# Fitting a Nanobody to Dihydroneopterin Aldolase

A surface that mixes exposed backbone with nonpolar side chains poses a chemical problem: a binder must cover the greasy patches while replacing the hydrogen bonds that polar groups made with water. The target here, dihydroneopterin aldolase from Sutterellaceae, presented such a surface to a 112-residue nanobody. Every structure and binding outcome below was computed, and none was measured.

Target sequence: MPWYTDSTLKNCRHIILKDIQKNMMIGAYEHEKLAPQPVVINVELFVQTSREEDCLENAYNYDEVIKAIDTVLGGGHIQLQETLVESIAQQLLENPLVQAVLVRSEKTNAYEQVKSAGVEIFKVRHDR

Starting nanobody: EVQLVESGGGLVQAGGSLRLSCVASGIPLGNGATAWYRQPPGNERDWVATIDRKGTNYADSVKGRFTVSRDNAKNTLYLQMNSLEPEDTATYYCWDQVPDIWGQGTLVTVSS

Here is the predicted structure of the unmutated complex.
Amino acid sequence: MPWYTDSTLKNCRHIILKDIQKNMMIGAYEHEKLAPQPVVINVELFVQTSREEDCLENAYNYDEVIKAIDTVLGGGHIQLQETLVESIAQQLLENPLVQAVLVRSEKTNAYEQVKSAGVEIFKVRHDR
Amino acid sequence: EVQLVESGGGLVQAGGSLRLSCVASGIPLGNGATAWYRQPPGNERDWVATIDRKGTNYADSVKGRFTVSRDNAKNTLYLQMNSLEPEDTATYYCWDQVPDIWGQGTLVTVSS
């Protein structure tokens, strides 16, 4: 079912940052601990709007997504892509207007015969 | 604004040494990994060395000859290159994981 039919999300603004390209230290294998590798990150946000003026005046600042990723990467080497996407999602949900996030991470150079390998999560705010 | 600036490149004879510097402005180094890469003429950009909070790592081709270090107080990344070989001829770039930016590069030419 599309998100716009969900009673919790249908009145949210859907914000999309597609194919955020990052070089990062990530992975549990020894060769991954030596050098950075390319990762593509996709983020979708569902931001609550209470009024038209609030959305127009204070459109969600897309820079907040980039800042969240940078904050997570500043915390040191990450072994699992699951940890990466969970940490990014947790950062983005600190903004109380963000009702749900989708975060995907894909290693594009992990396997010669595979275009990408990754993890995707969807998190919904459950606190008021 | 935010930038990385490399320096210290030049012409050197085989067996010689050079020290490269990369000065960051607009961002502090040390929030994530930083690295040196090099691009030989007509070739792809190759990883050389990485430094992060856990330590340093080197490509096999430079191990034992190159040393990466970081001075966070000067916001500067260094690459000490010893026992240089003609195969080390390249444009050397620094890279910073946070916010994932590159310097403009400094040319190193090793003559036989």
């Amino acid at each position: 079912m599309p998100w716009y039919t969900d009673s919790t999300l249908k009145n949210c603004r859907h914000i999309i940052l597609k194919d955020i390209q990052k070089n990062m230290m990530i992975g549990a294998y020894e060769h991954e601990k030596l050098a950075p590798q390319p990762v593509v990150i996709n983020v979708e946000l569902f931001v609550q709007t209470s009024r038209e003026e609030d959305c127009l005046e204070n459109a969600y600042n897309y820079d907040e997504v980039i800042k969240a990723i940078d904050t997570v990467l500043g915390g040191g080497h990450i072994q699992l892509q699951e940890t990466l996407v969970e940490s990014i999602a947790q950062q983005l949900l600190e903004n109380p207007l963000v009702q749900a996030v989708l975060v995907r991470s894909e290693k594009t150079n992990a396997y010669e015969q595979v275009k990408s390998a990754g993890v995707e999560i969807f998190k919904v705010r459950h606190d008021r | 604004e935010v930038q990385l600036v490399e320096s210290g490149g030049g012409l050197v004879q085989a067996g010689g040494s050079l020290r490269l510097s990369c000065v960051a402005s607009g961002i502090p180094l040390g929030n994530g990994a930083t690295a040196w890469y090099r691009q030989p003429p007509g070739n792809e950009r190759d990883w050389v060395a990485t430094i992060d909070r856990k330590g340093t790592n080197y490509a096999d081709s430079v191990k034992g000859r190159f040393t990466v270090s970081r001075d966070n107080a000067k916001n500067t990344l260094y690459l000490q290159m010893n026992s240089l070989e003609p195969e080390d001829t390249a444009t050397y770039y620094c890279w910073d994981q946070v916010p994932d930016i590159w310097g403009q590069g400094t040319l190193v030419t090793v003559s036989s």

Residues are numbered sequentially along each chain, not by an antibody scheme. In the starting model, the nanobody's third binding loop, CDR3, lay against target residues Lys22 to Met25 and a helix bearing Asp70 and Leu73. CDR2 and the framework met the target's Leu34 to Pro36. Each design was compared with the best so far, the working design, and its edits were kept only if predicted binding improved.

## 1. Gln97 to Arg and Asp100 to Tyr

Built from the starting nanobody, the variant with Gln97 to Arg and Asp100 to Tyr was predicted to be a far weaker binder. In CDR3, Gln97 had hydrogen-bonded to the backbone of target Met25 and Leu73, and Asp100 to target Asn23. The variant could not be placed reliably, and this design alone could not apportion the blame.

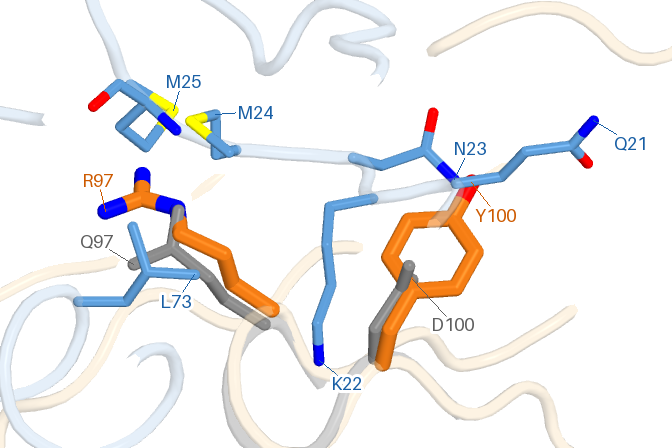
Gln97 to Arg and Asp100 to Tyr overlaid on the earlier pose near target Asn23, Met25 and Leu73, with old side chains gray, new ones orange and target residues blue. Each close-up shows one of several predicted models, with close polar atoms joined by dashes; some don't hold up in repeat predictions, and the text doesn't count them.

## 2. Asn31 to Thr and Gly32 to Thr

For Asn31 to Thr with Gly32 to Thr, the forecast was better binding. These CDR1 positions only grazed the target around Leu73 and Gly74, both before and after, so the contacts did not explain the gain. Both threonines entered the working design.

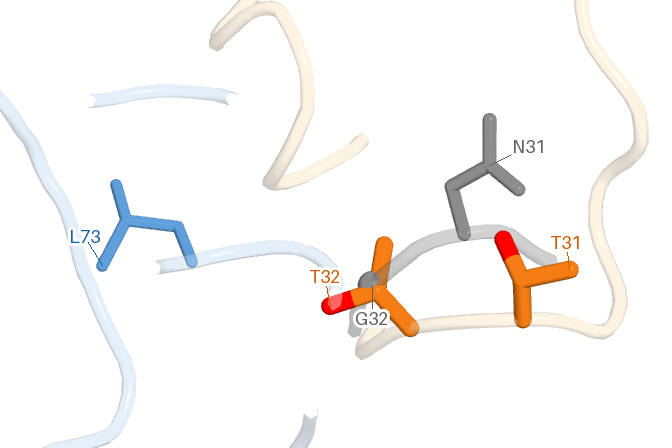
Asn31 to Thr and Gly32 to Thr beside target Leu73.

## 3. Gln97 to Arg

Gln97 to Arg alone was computed to be strongly affinity-reducing. Glutamine had rested against target Met24 and Met25 while bonding to the backbone, whereas arginine yielded no dependable binding arrangement. An amide both donates and accepts hydrogen bonds, a role that the longer, positively charged side chain probably could not fill.

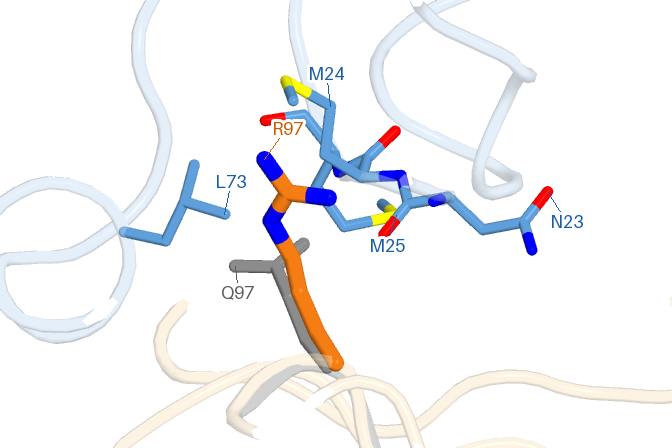
Gln97 to Arg overlaid on the earlier pose near target Met24, Met25 and Leu73.

## 4. Asp100 to Pro

The Asp100 to Pro variant was modelled as much weaker than the working design. Aspartate had lain against target Lys22 and Asn23 and bonded to the latter's backbone. With proline, no convincing complex emerged, perhaps because it lacks a carboxylate and constrains the loop.

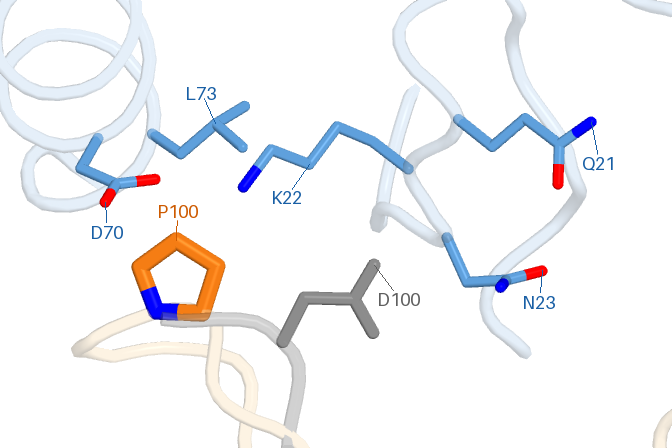
Asp100 to Pro near target Lys22, Asn23, Asp70 and Leu73.

## 5. Thr50 to Pro and Asn57 to Tyr

In short, Thr50 to Pro with Asn57 to Tyr meant far worse predicted binding. In CDR2, Thr50 had touched target Met25 and bonded to the backbone of target Leu34, against which Asn57 rested. The variant's placement was uncertain. Losing the threonine hydroxyl or adding a bulky ring could each have been responsible.

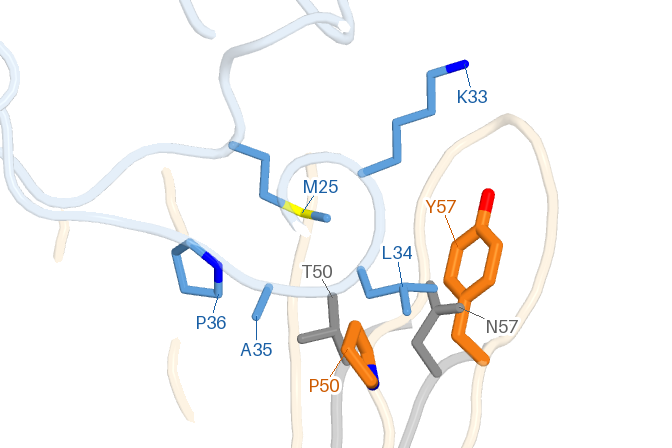
Thr50 to Pro and Asn57 to Tyr near target Met25 and Leu34.

## 6. Val98 to Leu

The prediction classed Val98 to Leu as affinity-reducing. Valine in CDR3 had contacted both Asp70 and Leu73 on the target helix, but leucine kept only Asp70. Binder Pro99 also lost its backbone hydrogen bond to target Lys22, although binder Thr32 gained contact with target Gly74. The longer side chain apparently fitted the helix less well.

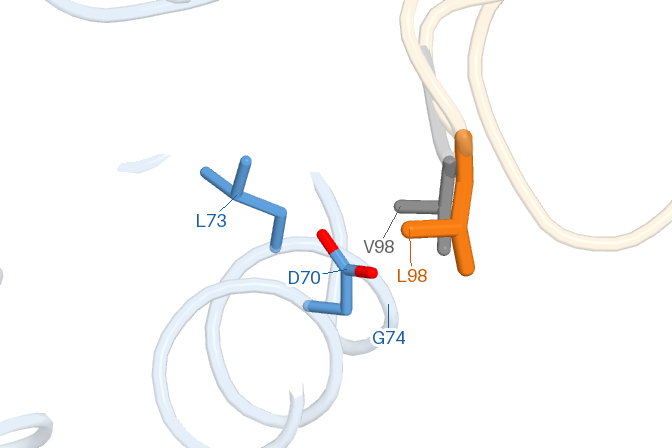
Val98 to Leu beside target Asp70, Leu73 and Gly74.

## 7. Asp100 to Trp

Made from the working design, the Asp100 to Trp variant was expected to bind far more weakly. Aspartate's contacts with target Lys22 and Asn23 gave way to a complex too uncertain to interpret. A large aromatic ring was plausibly a poor substitute for an acid beside this polar strand.

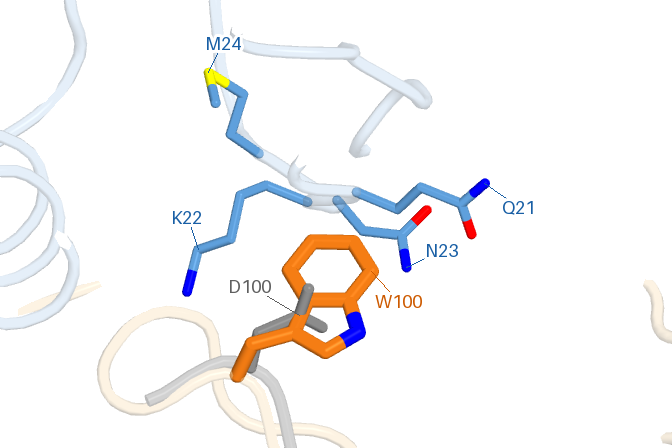
Asp100 to Trp overlaid on the earlier pose along target Gln21 to Met24.

## 8. Arg53 to Lys

The forecast for Arg53 to Lys was essentially no change in binding. In the working design, this CDR2 arginine only brushed target Gly74 and Gly75, and lysine made no lasting contact. There seemed to be little to lose, and arginine stayed.

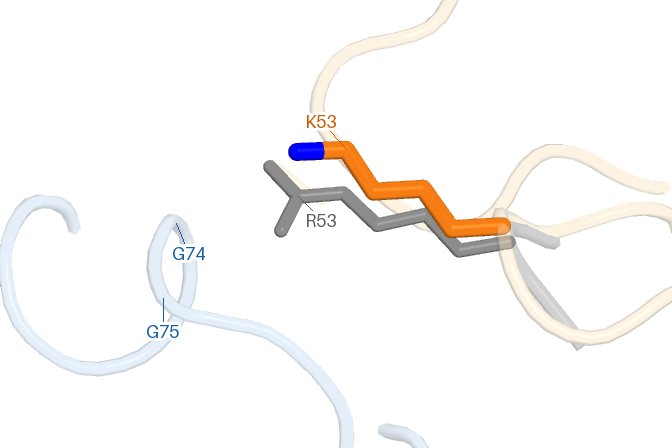
Arg53 to Lys near target Gly74 and Gly75.

## 9. Asn57 to Leu

Asn57 to Leu was classed as sharply reducing predicted affinity. Asparagine had rested against target Leu34, but the variant found no reliable position. Although that neighbor is nonpolar, the result suggested that binder position 57 needed a polar tip.

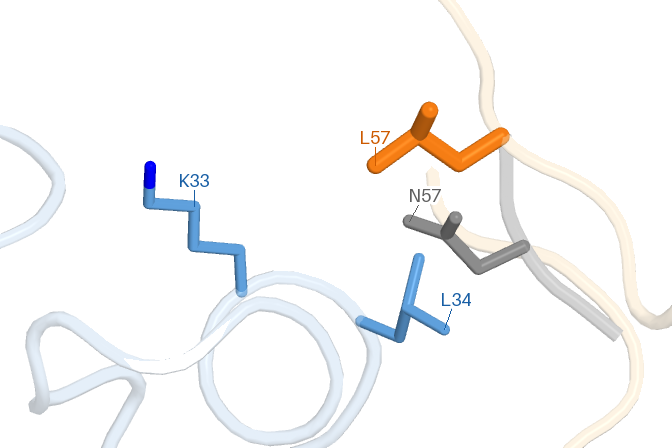
Asn57 to Leu beside target Lys33 and Leu34.

## 10. Thr31 to Val and Asn57 to Arg

The variant combining Thr31 to Val and Asn57 to Arg was predicted to be the stronger binder and became the working design. Arg57 kept the contact with target Leu34 and added a hydrogen bond to the backbone of target Lys33, while Val31 lost threonine's faint touch on target Gly74. Elsewhere, binder Thr32 settled against that glycine, and binder Ala33 lost contact with target Met25. Arginine's long reach to the backbone was a plausible source of the gain, but neither edit was tested alone.

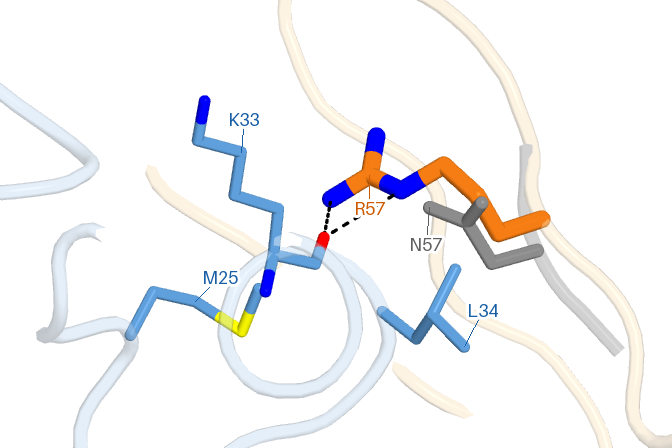
Asn57 to Arg near target Met25, Lys33 and Leu34.

## 11. Asp100 to Glu

For Asp100 to Glu, the computed verdict was better binding, and the edit was carried forward. Glutamate preserved the contacts with target Lys22 and Asn23, including hydrogen bonds to the Asn23 backbone and side chain, although binder Pro99 lost its bond to Lys22. The extra methylene may have positioned the carboxylate more comfortably, but the contacts alone did not account for the improvement.

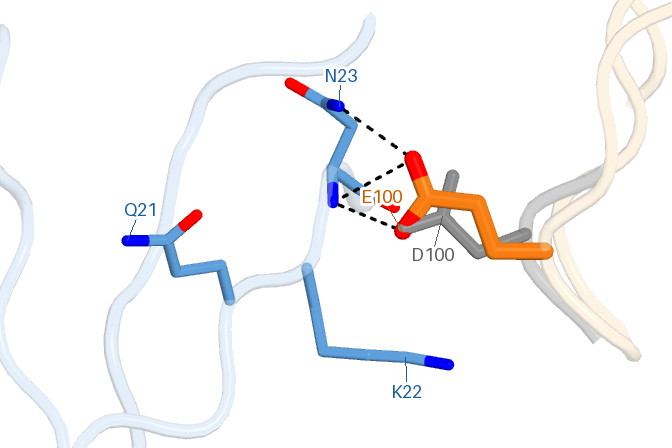
Asp100 to Glu beside target Gln21, Lys22 and Asn23.

## 12. Gly30 to Ser and Thr34 to Leu

Gly30 to Ser with Thr34 to Leu was computed to be affinity-neutral. Neither CDR1 position engaged the target consistently before or after, which probably explained the indifference. Neither edit was kept.

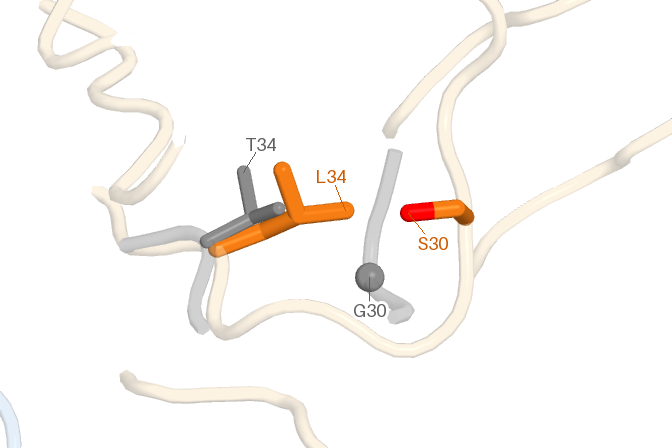
Gly30 to Ser and Thr34 to Leu, with the old binder overlaid on the new pose.

## 13. Val98 to Ile and Glu100 to Gln

The variant bearing Val98 to Ile and Glu100 to Gln was modelled as a far weaker binder. Valine had met the target helix and glutamate the target strand, but their replacements gave no trustworthy complex. Removing a negative charge near target Lys22 was consistent with the earlier losses at position 100, although added bulk at position 98 had also hurt before.

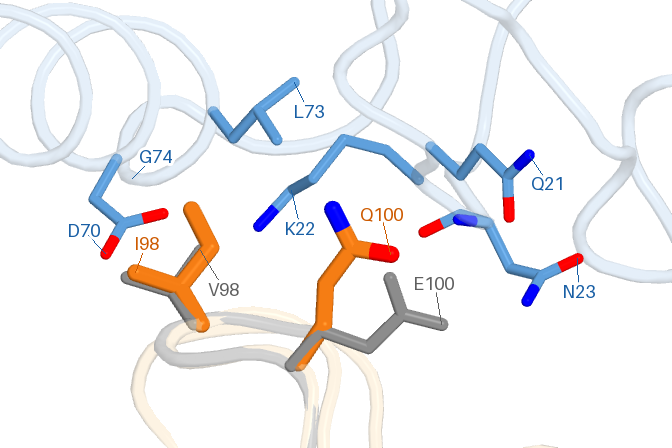
Val98 to Ile and Glu100 to Gln overlaid on the earlier pose near target Lys22, Asn23, Asp70 and Leu73.

## 14. Thr32 to Ser and Val98 to Ala

In brief, Thr32 to Ser with Val98 to Ala left predicted binding about the same, and the pair was set aside. Serine still touched target Gly74, alanine kept target Leu73 but lost Asp70, and binder Gln97 gained contact with target Met25. Together with design 6, this hinted that Leu73 was the more important partner for position 98.

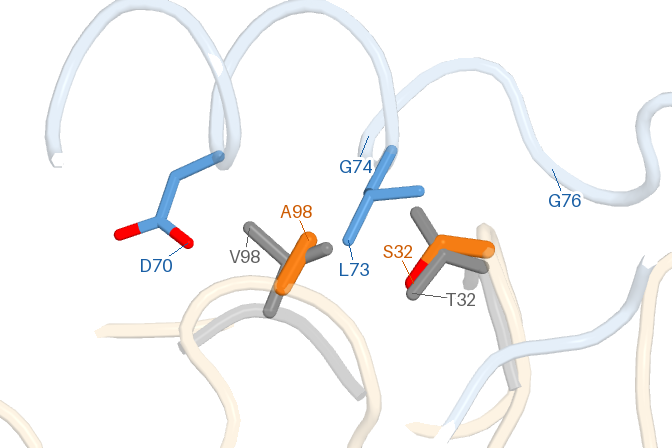
Thr32 to Ser and Val98 to Ala near target Asp70, Leu73 and Gly74.

## 15. Arg53 to Asn

The prediction classed Arg53 to Asn as affinity-neutral. Neither side chain held a stable contact with the target, so the charge here appeared dispensable. The working design was unchanged.

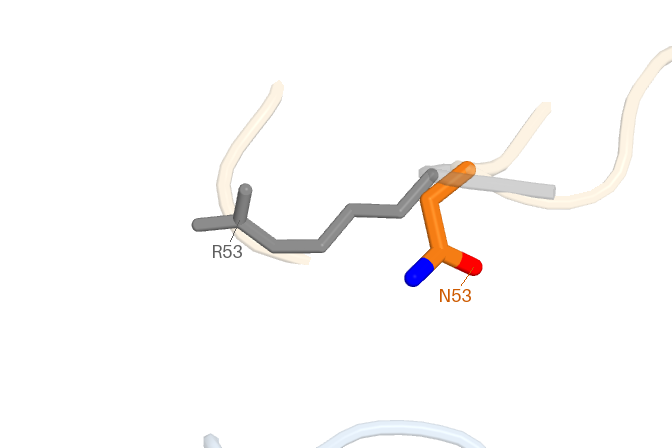
Arg53 to Asn, with no target residue close enough to draw.

## 16. Thr32 to Asn

The Thr32 to Asn variant was expected to bind neither more nor less strongly, and it was not adopted. Asparagine, like threonine, lay against target Gly74. Binder Gln97 gained contact with target Met25 but lost its bond to the target Leu73 backbone, changes that may have offset each other.

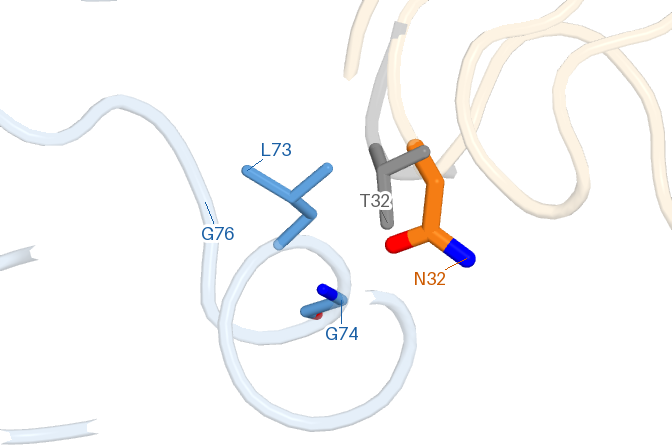
Thr32 to Asn near target Leu73, Gly74 and Gly76.

## 17. Thr32 to Tyr and Arg53 to Lys

For Thr32 to Tyr with Arg53 to Lys, the forecast was worse binding. Tyrosine retained the contact with target Gly74, position 53 remained disengaged, and binder Gln97 gained contact with target Met25, none of which explained the loss. Because the lysine edit had been neutral in an earlier background, tyrosine's bulk was the likelier cause.

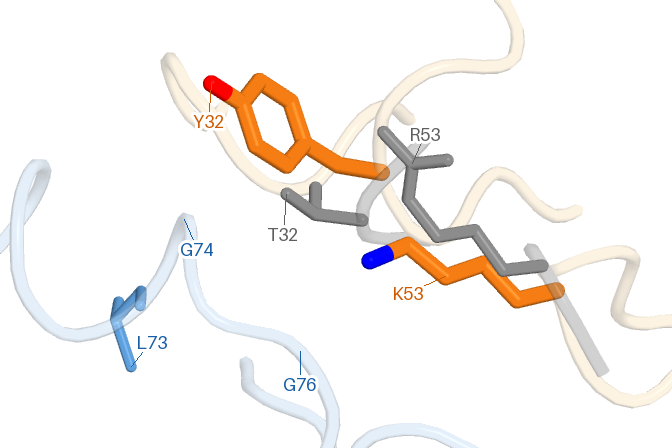
Thr32 to Tyr and Arg53 to Lys with target Leu73, Gly74 and Gly76.

## 18. Pro99 to Ser

Pro99 to Ser was computed to be strongly affinity-reducing. Proline had only skimmed target Asp70, yet the serine variant could not be positioned with confidence. The rigid ring may have held CDR3 in the shape that its neighbors needed to reach the target.

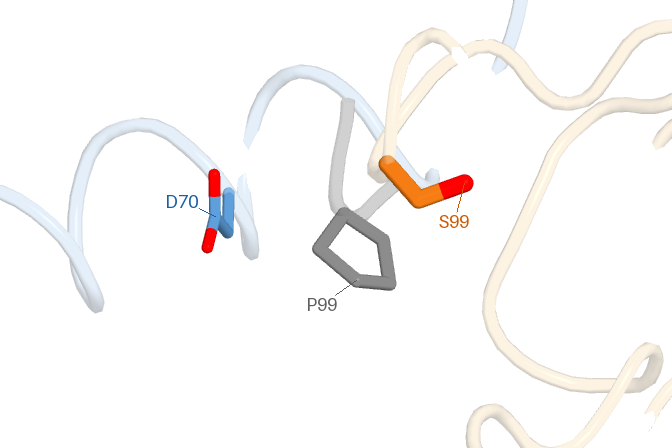
Pro99 to Ser near target Asp70.

## The final design and what the target favored

Design 11 was the best overall, carrying Asn31 to Val, Gly32 to Thr, Asn57 to Arg and Asp100 to Glu relative to the start. Its predicted binding was far better than the starting nanobody's, and its interface was modelled with moderate confidence.

Final nanobody: EVQLVESGGGLVQAGGSLRLSCVASGIPLGVTATAWYRQPPGNERDWVATIDRKGTRYADSVKGRFTVSRDNAKNTLYLQMNSLEPEDTATYYCWDQVPEIWGQGTLVTVSS

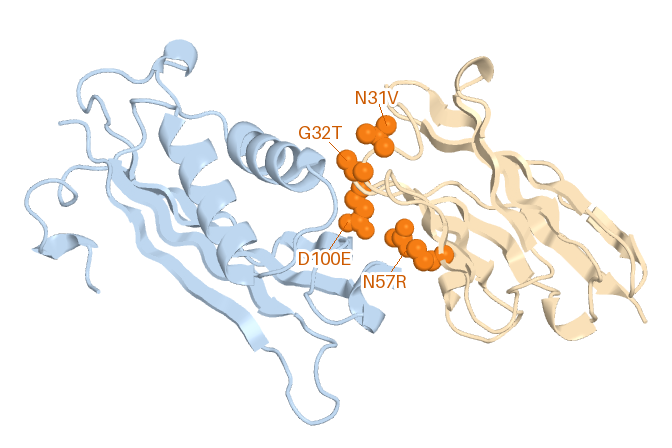
The final complex, with the target pale blue, the binder pale orange and side chains that differ from the start as orange spheres.

The predictions favored a CDR3 that paired polar side chains with target backbone: glutamine at binder position 97 and an acid, preferably glutamate, at 100. Between them, they favored a small nonpolar residue at 98, against target Leu73, and proline at 99. In CDR2, the best design placed Thr50 and Arg57 where they could bond to the backbone of target Leu34 and Lys33. Binder Ala33, Tyr37, Trp47 and Trp95 supplied further packing in the final model but were never varied.

Binder positions 30, 34 and 53 tolerated the substitutions tried, and position 32 accepted modest polar residues. The predictions disfavored arginine at 97, leucine at 57 or 98, serine at 99, and every design lacking the acid at 100. Proline at 50, isoleucine at 98 and tyrosine at 32 or 57 also warranted caution, although each was tested only alongside another edit.